# Shaping a nanobody against a Treponema DUF6884 protein

The target is a DUF6884 domain-containing protein from Treponema.

Target sequence: MGKIIGLIACSSTKLGKNSPAEKYLAKDIYKGHTFILSKEEGLKKYKCEEWYILSGKYGLLDKDEYISYYNLYLGKQSTEYKKKWAEDVLNKLKSKYELKNDIFYIFGGKSYYEHLMPHLNCVVFRYKNSNCIDLDKKNEYRNGKPHDSKSDRIKK

Starting nanobody, numbered sequentially along the chain: QVQLQESGGGLVQPGGSLRLSCAASGSISDLDIAGWYRQAPGKQREPVAISISADITGYAEPVKGRFTISRDNAQNKVYLQMNSLKPEDTAVYYCWLINQSQRRFSWGQGTQVTVSS

This is the structural model for those sequences.
């Protein structure tokens, strides 16, 4: 029986932009809305047993590592960088898991999954440019009817 | 292990429609996650559509508004309705299923879709 592992793409919004020497737990430094929802709701909803951060700088990043602010967006890097990045991530995953039996849930966009996906039993829950289901409940449709929690803000 | 078999592929002109079907050999529950990937010659496999439940679906940007994933858990089937097909949609389409309770990922063998004038 395989494990279900969550892989959550980092966000550009991070703590410590004005304090680059400060260190934060990796699970706490990323403040992007999609990252937080994936961490707080997605992992539980899909019963991920273990999870890691996909960092453009650090590759497969343990949630309990201490890191400082950095400014590197994987999507703007060369194809060669992205392929090397993915190779490094896959090597770490191979050292920890059975890639043919274990299941990987990727919460992230194309730049993070494109070179991983051919080598993993994986599902991608967020297509950044693709109207994939956003784990943000404010944008989720239920029972075939649109639901927009922001509409409640119009009525006081 | 659940076995998956795709059908409904074929040759179609640009602007045409196809409906892919994926038959599962075992039960599909509301807790199971299903979807479609595709792979064109010389390109990487890419996601197409996902069904997290009967009511919760998602699509890759190139197919949004043209493709619809659905499923019929009672008949153990997953579907992909493909409308307004383009030459860029030419690929082998693979059905996949995650049985959450057994923690098993299953792939179909694929069905060829060719969009050519």
């Amino acid at each position: 029986m395989g494990k279900i592992i969550g892989l959550i793409a980092c966000s550009s919004t991070k703590l410590g932009k004005n304090s680059p020497a400060e260190k934060y737990l990796a699970k706490d430094i990323y403040k992007g809305h999609t990252f937080i929802l994936s961490k707080e709701e997605g992992l539980k909803k899909y019963k991920c047993e273990e999870w890691y951060i996909l960092s453009g700088k650090y590759g497969l990043l343990d949630k309990d590592e201490y890191i400082s602010y950095y400014n590197l967006y994987l999507g703007k890097q060369s194809t060669e960088y992205k392929k090397k990045w993915a190779e490094d991530v896959l090597n770490k995953l191979k050292s920890k898991y059975e890639l043919k039996n274990d299941i990987f849930y990727i919460f992230g966009g194309k730049s993070y999954y494109e070179h991983l996906m051919p080598h993993l039993n994986c599902v991608v829950f967020r297509y950044k440019n693709s109207n994939c289901i956003d784990l943000d409940k404010k944008n989720e449709y239920r029972n075939g009817k649109p639901h927009d929690s922001k509409s409640d803000r119009i009525k006081k | 292990q659940v076995q998956l078999q795709e059908s409904g592929g074929g040759l179609v002109q640009p602007g045409g429609s196809l409906r892919l079907s994926c038959a599962a050999s075992g039960s599909i529950s509301d807790l199971d996650i299903a979807g479609w990937y595709r792979q064109a010659p010389g390109k990487q496999r890419e996601p197409v559509a996902i069904s997290i439940s009967a009511d919760i679906t998602g699509y890759a940007e190139p197919v949004k508004g043209r493709f619809t994933i659905s499923r019929d858990n009672a008949q153990n089937k997953v579907y992909l309705q493909m409308n307004s097909l383009k030459p860029e949609d030419t690929a082998v389409y693979y059905c996949w299923l995650i049985n959450q309770s057994q923690r098993r990922f299953s792939w179909g063998q694929g069905t060829q879709v060719t969009v050519s004038s």

All structures and binding effects described here were predicted by computer, and none was measured.

## The CDR loops

The first mutant combined two swaps in the binder's CDR3, Ser101 to Phe and Phe105 to His. The modelled interface deteriorated sharply, and the starting design remained the current lead. Ser101 had made no steady contact, whereas Phe105 had rested against the target's Ile103 and Asn121. The mutant could not be placed reliably. A more polar histidine may suit that spot poorly, though either swap could have been responsible.

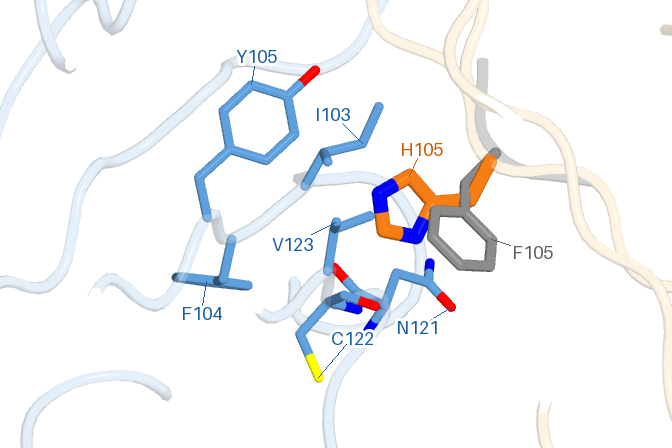
Phe105 to His overlaid on the earlier pose near target Ile103 and Asn121, with the old side chain gray, the new one orange and target residues blue. Throughout, dashed lines are the polar contacts of just the one model drawn; the text follows the consensus of the predictions, so the two can differ.

Ile56 to Thr in CDR2 came with Ser101 to Met. The predicted effect was positive, and this mutant became the current lead. Ile56 had packed against the target's Ile133, while the smaller, more polar threonine found no steady partner. Met101, like the serine before it, had none either. These contacts do not explain the gain.

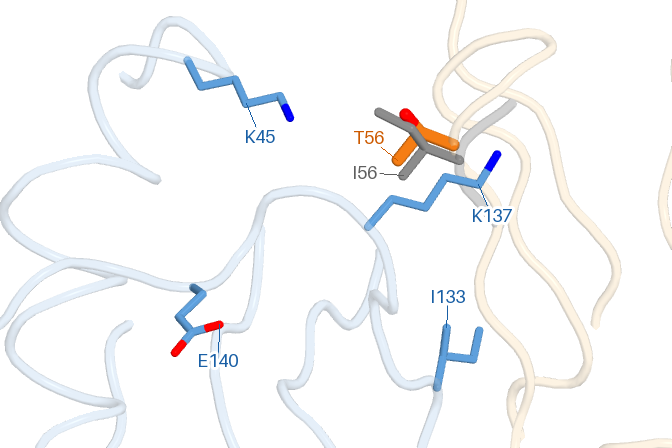
Ile56 to Thr, with target Lys45, Ile133, Lys137 and Glu140.

Swapping Arg103 to Ile in CDR3 had a strongly negative predicted effect, and the lead stood. The arginine had lain against the target's Gly2 and Ile4 and formed a salt bridge with its Glu49. Isoleucine is short, branched and uncharged, so it cannot make that bridge, which may be why no dependable pose emerged.

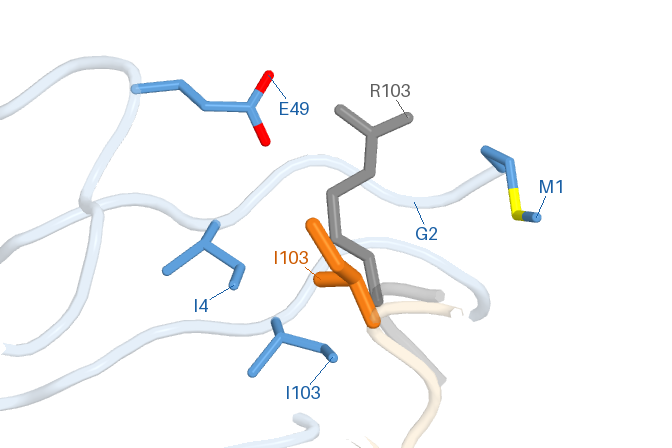
Arg103 to Ile overlaid on the earlier pose, near target Gly2, Ile4 and Glu49.

With Ile33 to Val in CDR1, the modelled interface deteriorated greatly, so the swap was dropped. Ile33 had brushed the target's Tyr46, Tyr105 and Phe125, but valine, one carbon smaller, grazed only Tyr105. The binder shifted, and its Ile50 lost its packing against target Ile133. The extra reach of isoleucine may help seat the binder against these aromatic rings.

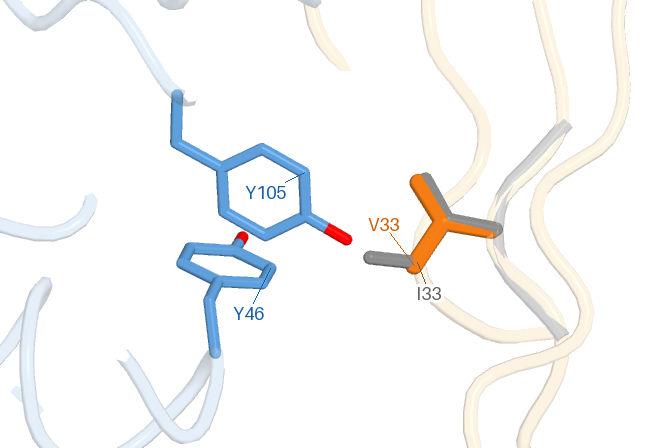
Ile33 to Val near target Tyr46 and Tyr105, with the old binder overlaid on the new pose.

## CDR3 beside the target's Tyr105

Gln100 to Arg had a roughly neutral predicted effect and was not kept. The glutamine had hydrogen-bonded to the target's Tyr105, while arginine made no steady contact. That bond apparently contributed little, perhaps because water can satisfy such polar groups about as well.

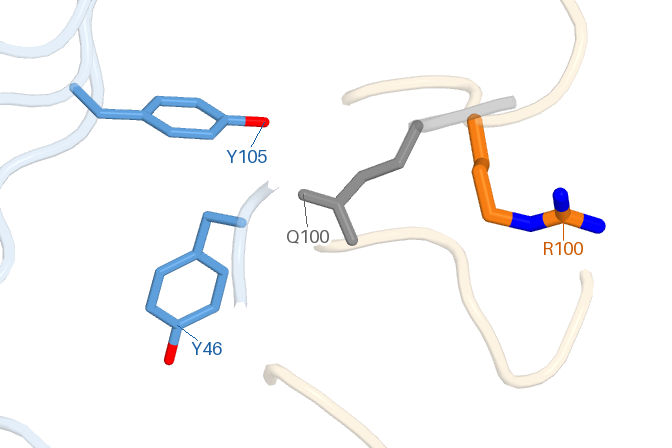
Gln100 to Arg, with target Tyr46 and Tyr105.

Ile98 to Val improved the modelled interface greatly and gave a new current lead. Ile98 had packed against the target's Ile103, Tyr105 and Val123, which valine touched only lightly. Elsewhere, the binder's Arg103 gained a backbone-to-backbone hydrogen bond with target Gly2, while its Ile50 came away from target Ile133. One reading is that the smaller side chain let CDR3 settle more comfortably against the target's N-terminus.

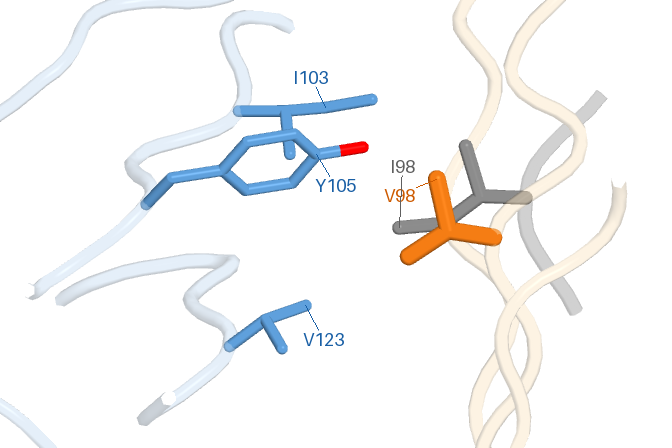
Ile98 to Val, with target Ile103, Tyr105 and Val123.

## CDR2 and the CDR3 contacts around Asn121

Tyr59 to Phe in CDR2 left the modelled interface about the same, and the lead stayed. The tyrosine had skimmed the target's Tyr127 and Ser130. In a shifted pose, phenylalanine skimmed target Asp134 instead. Neither ring was firmly engaged, which fits a dispensable hydroxyl group.

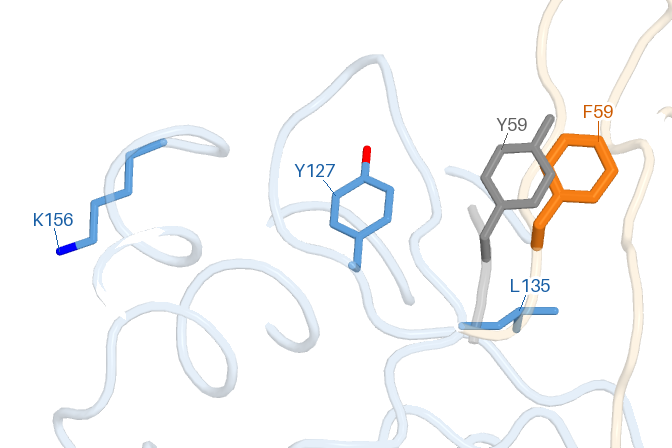
Tyr59 to Phe, with target Tyr127, Leu135 and Lys156.

Thr56 to Asn, Arg104 to Trp and Phe105 to Val were made together. Their predicted effect was strongly negative, and all were discarded. In the lead, Thr56 lay against the target's Asp134, Arg104 grazed its Ile103, and Phe105 packed against its Ile103, Asn121 and Cys122. The mutant had no trustworthy pose. Valine cannot cover as much surface as a phenyl ring, but the bulky tryptophan or the asparagine could also have done harm.

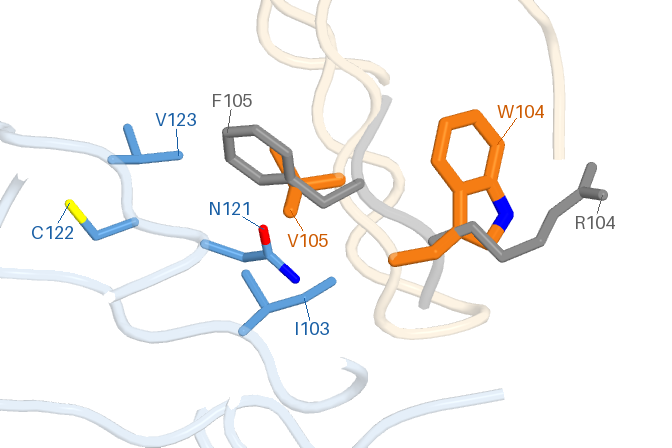
Phe105 to Val and Arg104 to Trp overlaid on the earlier pose, near target Ile103, Asn121 and Cys122.

Another mutant took Thr56 back to Ile and added Gln100 to Pro and Phe105 to Leu. The modelled interface deteriorated badly, leaving the lead in place. With no reliable pose, the contacts of the binder's Thr56 with Asp134, Gln100 with Tyr105 and Phe105 around Asn121 could not be followed. Losing the glutamine's hydrogen bond had been tolerated before, but proline also constrains the backbone, and leucine lacks a flat aromatic face. The causes could not be separated.

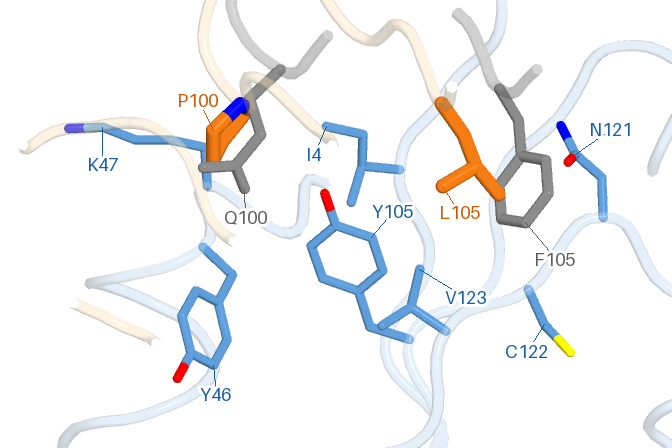
Phe105 to Leu and Gln100 to Pro, with target Tyr46, Tyr105, Asn121 and Cys122.

Pairing Thr57 to Asn with Tyr59 to Phe made little predicted difference, and neither was adopted. Thr57 had just reached the target's Ser130, whereas asparagine had no steady partner. As the pose shifted, position 59 traded light contact with target Tyr127 and Ser130 for light contact with Leu135.

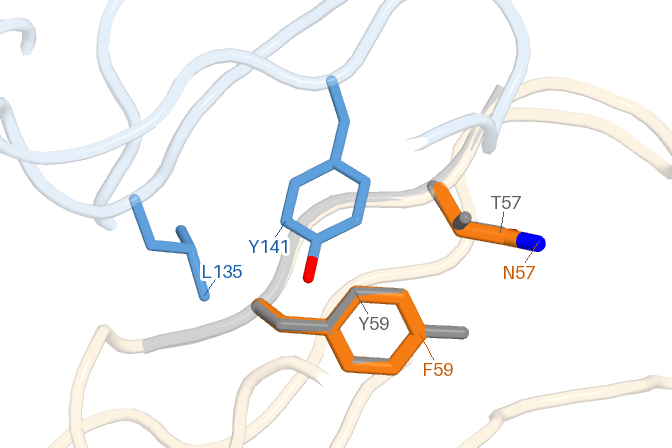
Tyr59 to Phe and Thr57 to Asn near target Leu135 and Tyr141, with the old binder overlaid on the new pose.

On its own, Thr57 to Asn again left the modelled interface essentially unchanged, and the lead held. The faint contact with target Ser130 disappeared and the binder moved, suggesting that this edge of CDR2 bore little load.

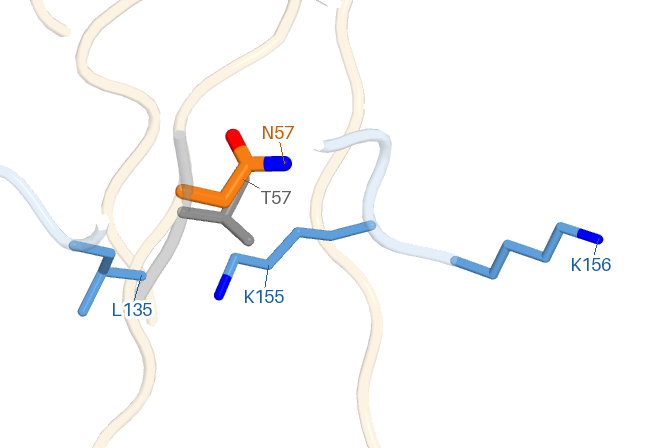
Thr57 to Asn, with target Leu135, Lys155 and Lys156.

## The target's N-terminus and Glu49

Arg103 to Ile was tried again, now in the lead carrying Val98. The predicted effect was strongly negative, and arginine stayed. Here it had packed against the target's Met1, Gly2, Ile4 and Glu49, with a backbone hydrogen bond to Gly2 and the salt bridge to Glu49. The mutant again lacked a credible pose, suggesting that a hydrophobic side chain alone could not replace arginine's length and charge.

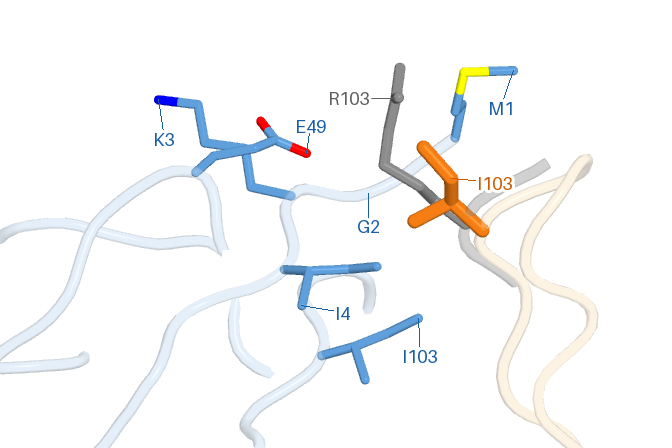
Arg103 to Ile overlaid on the earlier pose, near target Met1, Gly2, Ile4 and Glu49.

Ile52 to Asn, Trp96 to Met and Arg103 to Asn together made the modelled interface deteriorate steeply, and none was retained. Ile52 had packed against the target's Tyr46, Phe125, Cys132 and Asp134. Asparagine kept only Tyr46, adding a hydrogen bond to it. Trp96 had rested on target Val123, while methionine merely grazed Val123 and Cys122. Asn103 still hydrogen-bonded to the backbone of target Gly2 but made no salt bridge with Glu49.

Elsewhere, the binder's Ile33 and Ile50 gained packing, while its Arg45 left target Met117 and its Gln100 lost the bond to target Tyr105. The missing charge fits the other results at position 103, though reduced hydrophobic cover may also have mattered.

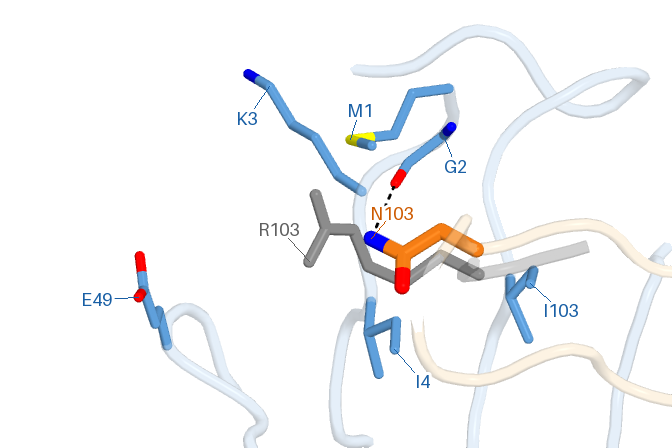
Arg103 to Asn, with target Met1, Gly2, Ile4 and Glu49.

## The surface around Phe125 and Ile133

For Ile50 to Leu in CDR2, the predicted effect was about neutral, so the lead was unchanged. Isoleucine had packed against the target's Tyr127 and Cys132, while leucine lightly touched its Val123, Val124 and Ile133. The binder's Trp107 gained a hydrogen bond to target Asn121, and its Ile33 lost packing against target Tyr46. These changes may have roughly cancelled.

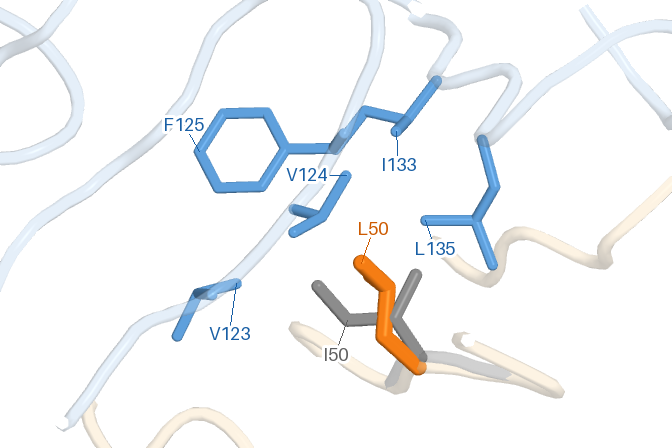
Ile50 to Leu near target Val123, Val124 and Ile133, with the old binder overlaid on the new pose.

With Ala34 to Val, Ile52 to Val and Tyr59 to Phe, the modelled interface improved, and this mutant became the current lead. Position 34 in CDR1 made no steady contact before or after. Val52 kept the target's Tyr46 and exchanged Phe125, Cys132 and Asp134 for Ile133, a suitably hydrophobic partner. Phe59 left target Tyr127 and Ser130 to brush Ile133, Asp134 and Leu135.

The binder's Ile33 also gained packing against target Tyr105, and its framework Lys64 formed a salt bridge with target Asp134. Phe59 alone had been neutral, so the gain probably involved one or both valines, or the combination.

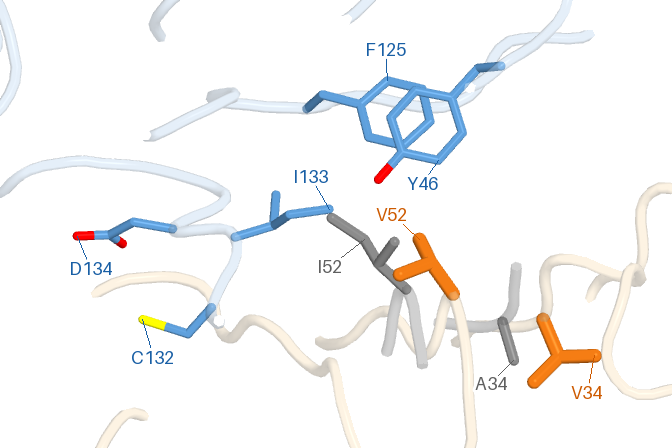
Ile52 to Val and Ala34 to Val, with target Tyr46, Phe125, Ile133 and Asp134.

## The complex as a whole

That mutant was the best overall, with a confidently modelled interface greatly improved over the start. It carried Val34, Val52, Thr56, Phe59, Val98 and Met101.

Final nanobody: QVQLQESGGGLVQPGGSLRLSCAASGSISDLDIVGWYRQAPGKQREPVAISVSADTTGFAEPVKGRFTISRDNAQNKVYLQMNSLKPEDTAVYYCWLVNQMQRRFSWGQGTQVTVSS

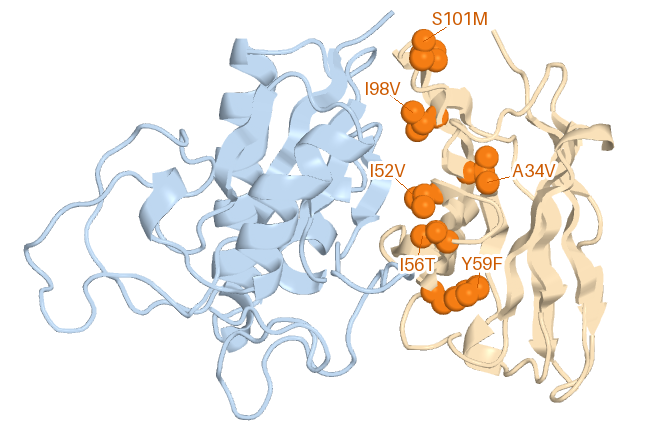
The final complex, with the target pale blue, the binder pale orange and side chains changed from the start as orange spheres.

## What this target wants

The predictions favor a long, positively charged side chain at binder position 103, where arginine lies along the target's N-terminus and pairs with Glu49. Against the hydrophobic patch of target Ile103, Tyr105 and Val123, they favor a compact valine at 98, but the longer isoleucine at 33. Trp96 and Phe105 supply large aromatic faces and look worth keeping, although they were only replaced alongside other swaps.

In CDR2, aliphatic residues at 50 and 52 suit the target's Tyr46, Phe125, Ile133 and Leu135. The nanobody's framework also contributes, though it was never varied. Its Tyr37, Arg45 and Pro47 gather around target Met117, while Gln44 and Trp107 hydrogen-bond to target His115 and Asn121. Its Lys64 pairs with target Asp134, although its like-charged Glu61 sits close by.

Binder positions 57, 59 and 100 tolerated some polar or conservative swaps. The predictions argue most clearly against losing Arg103 or shortening Ile33, and more tentatively against replacing Phe105 or Trp96, making position 52 polar, or putting proline at 100.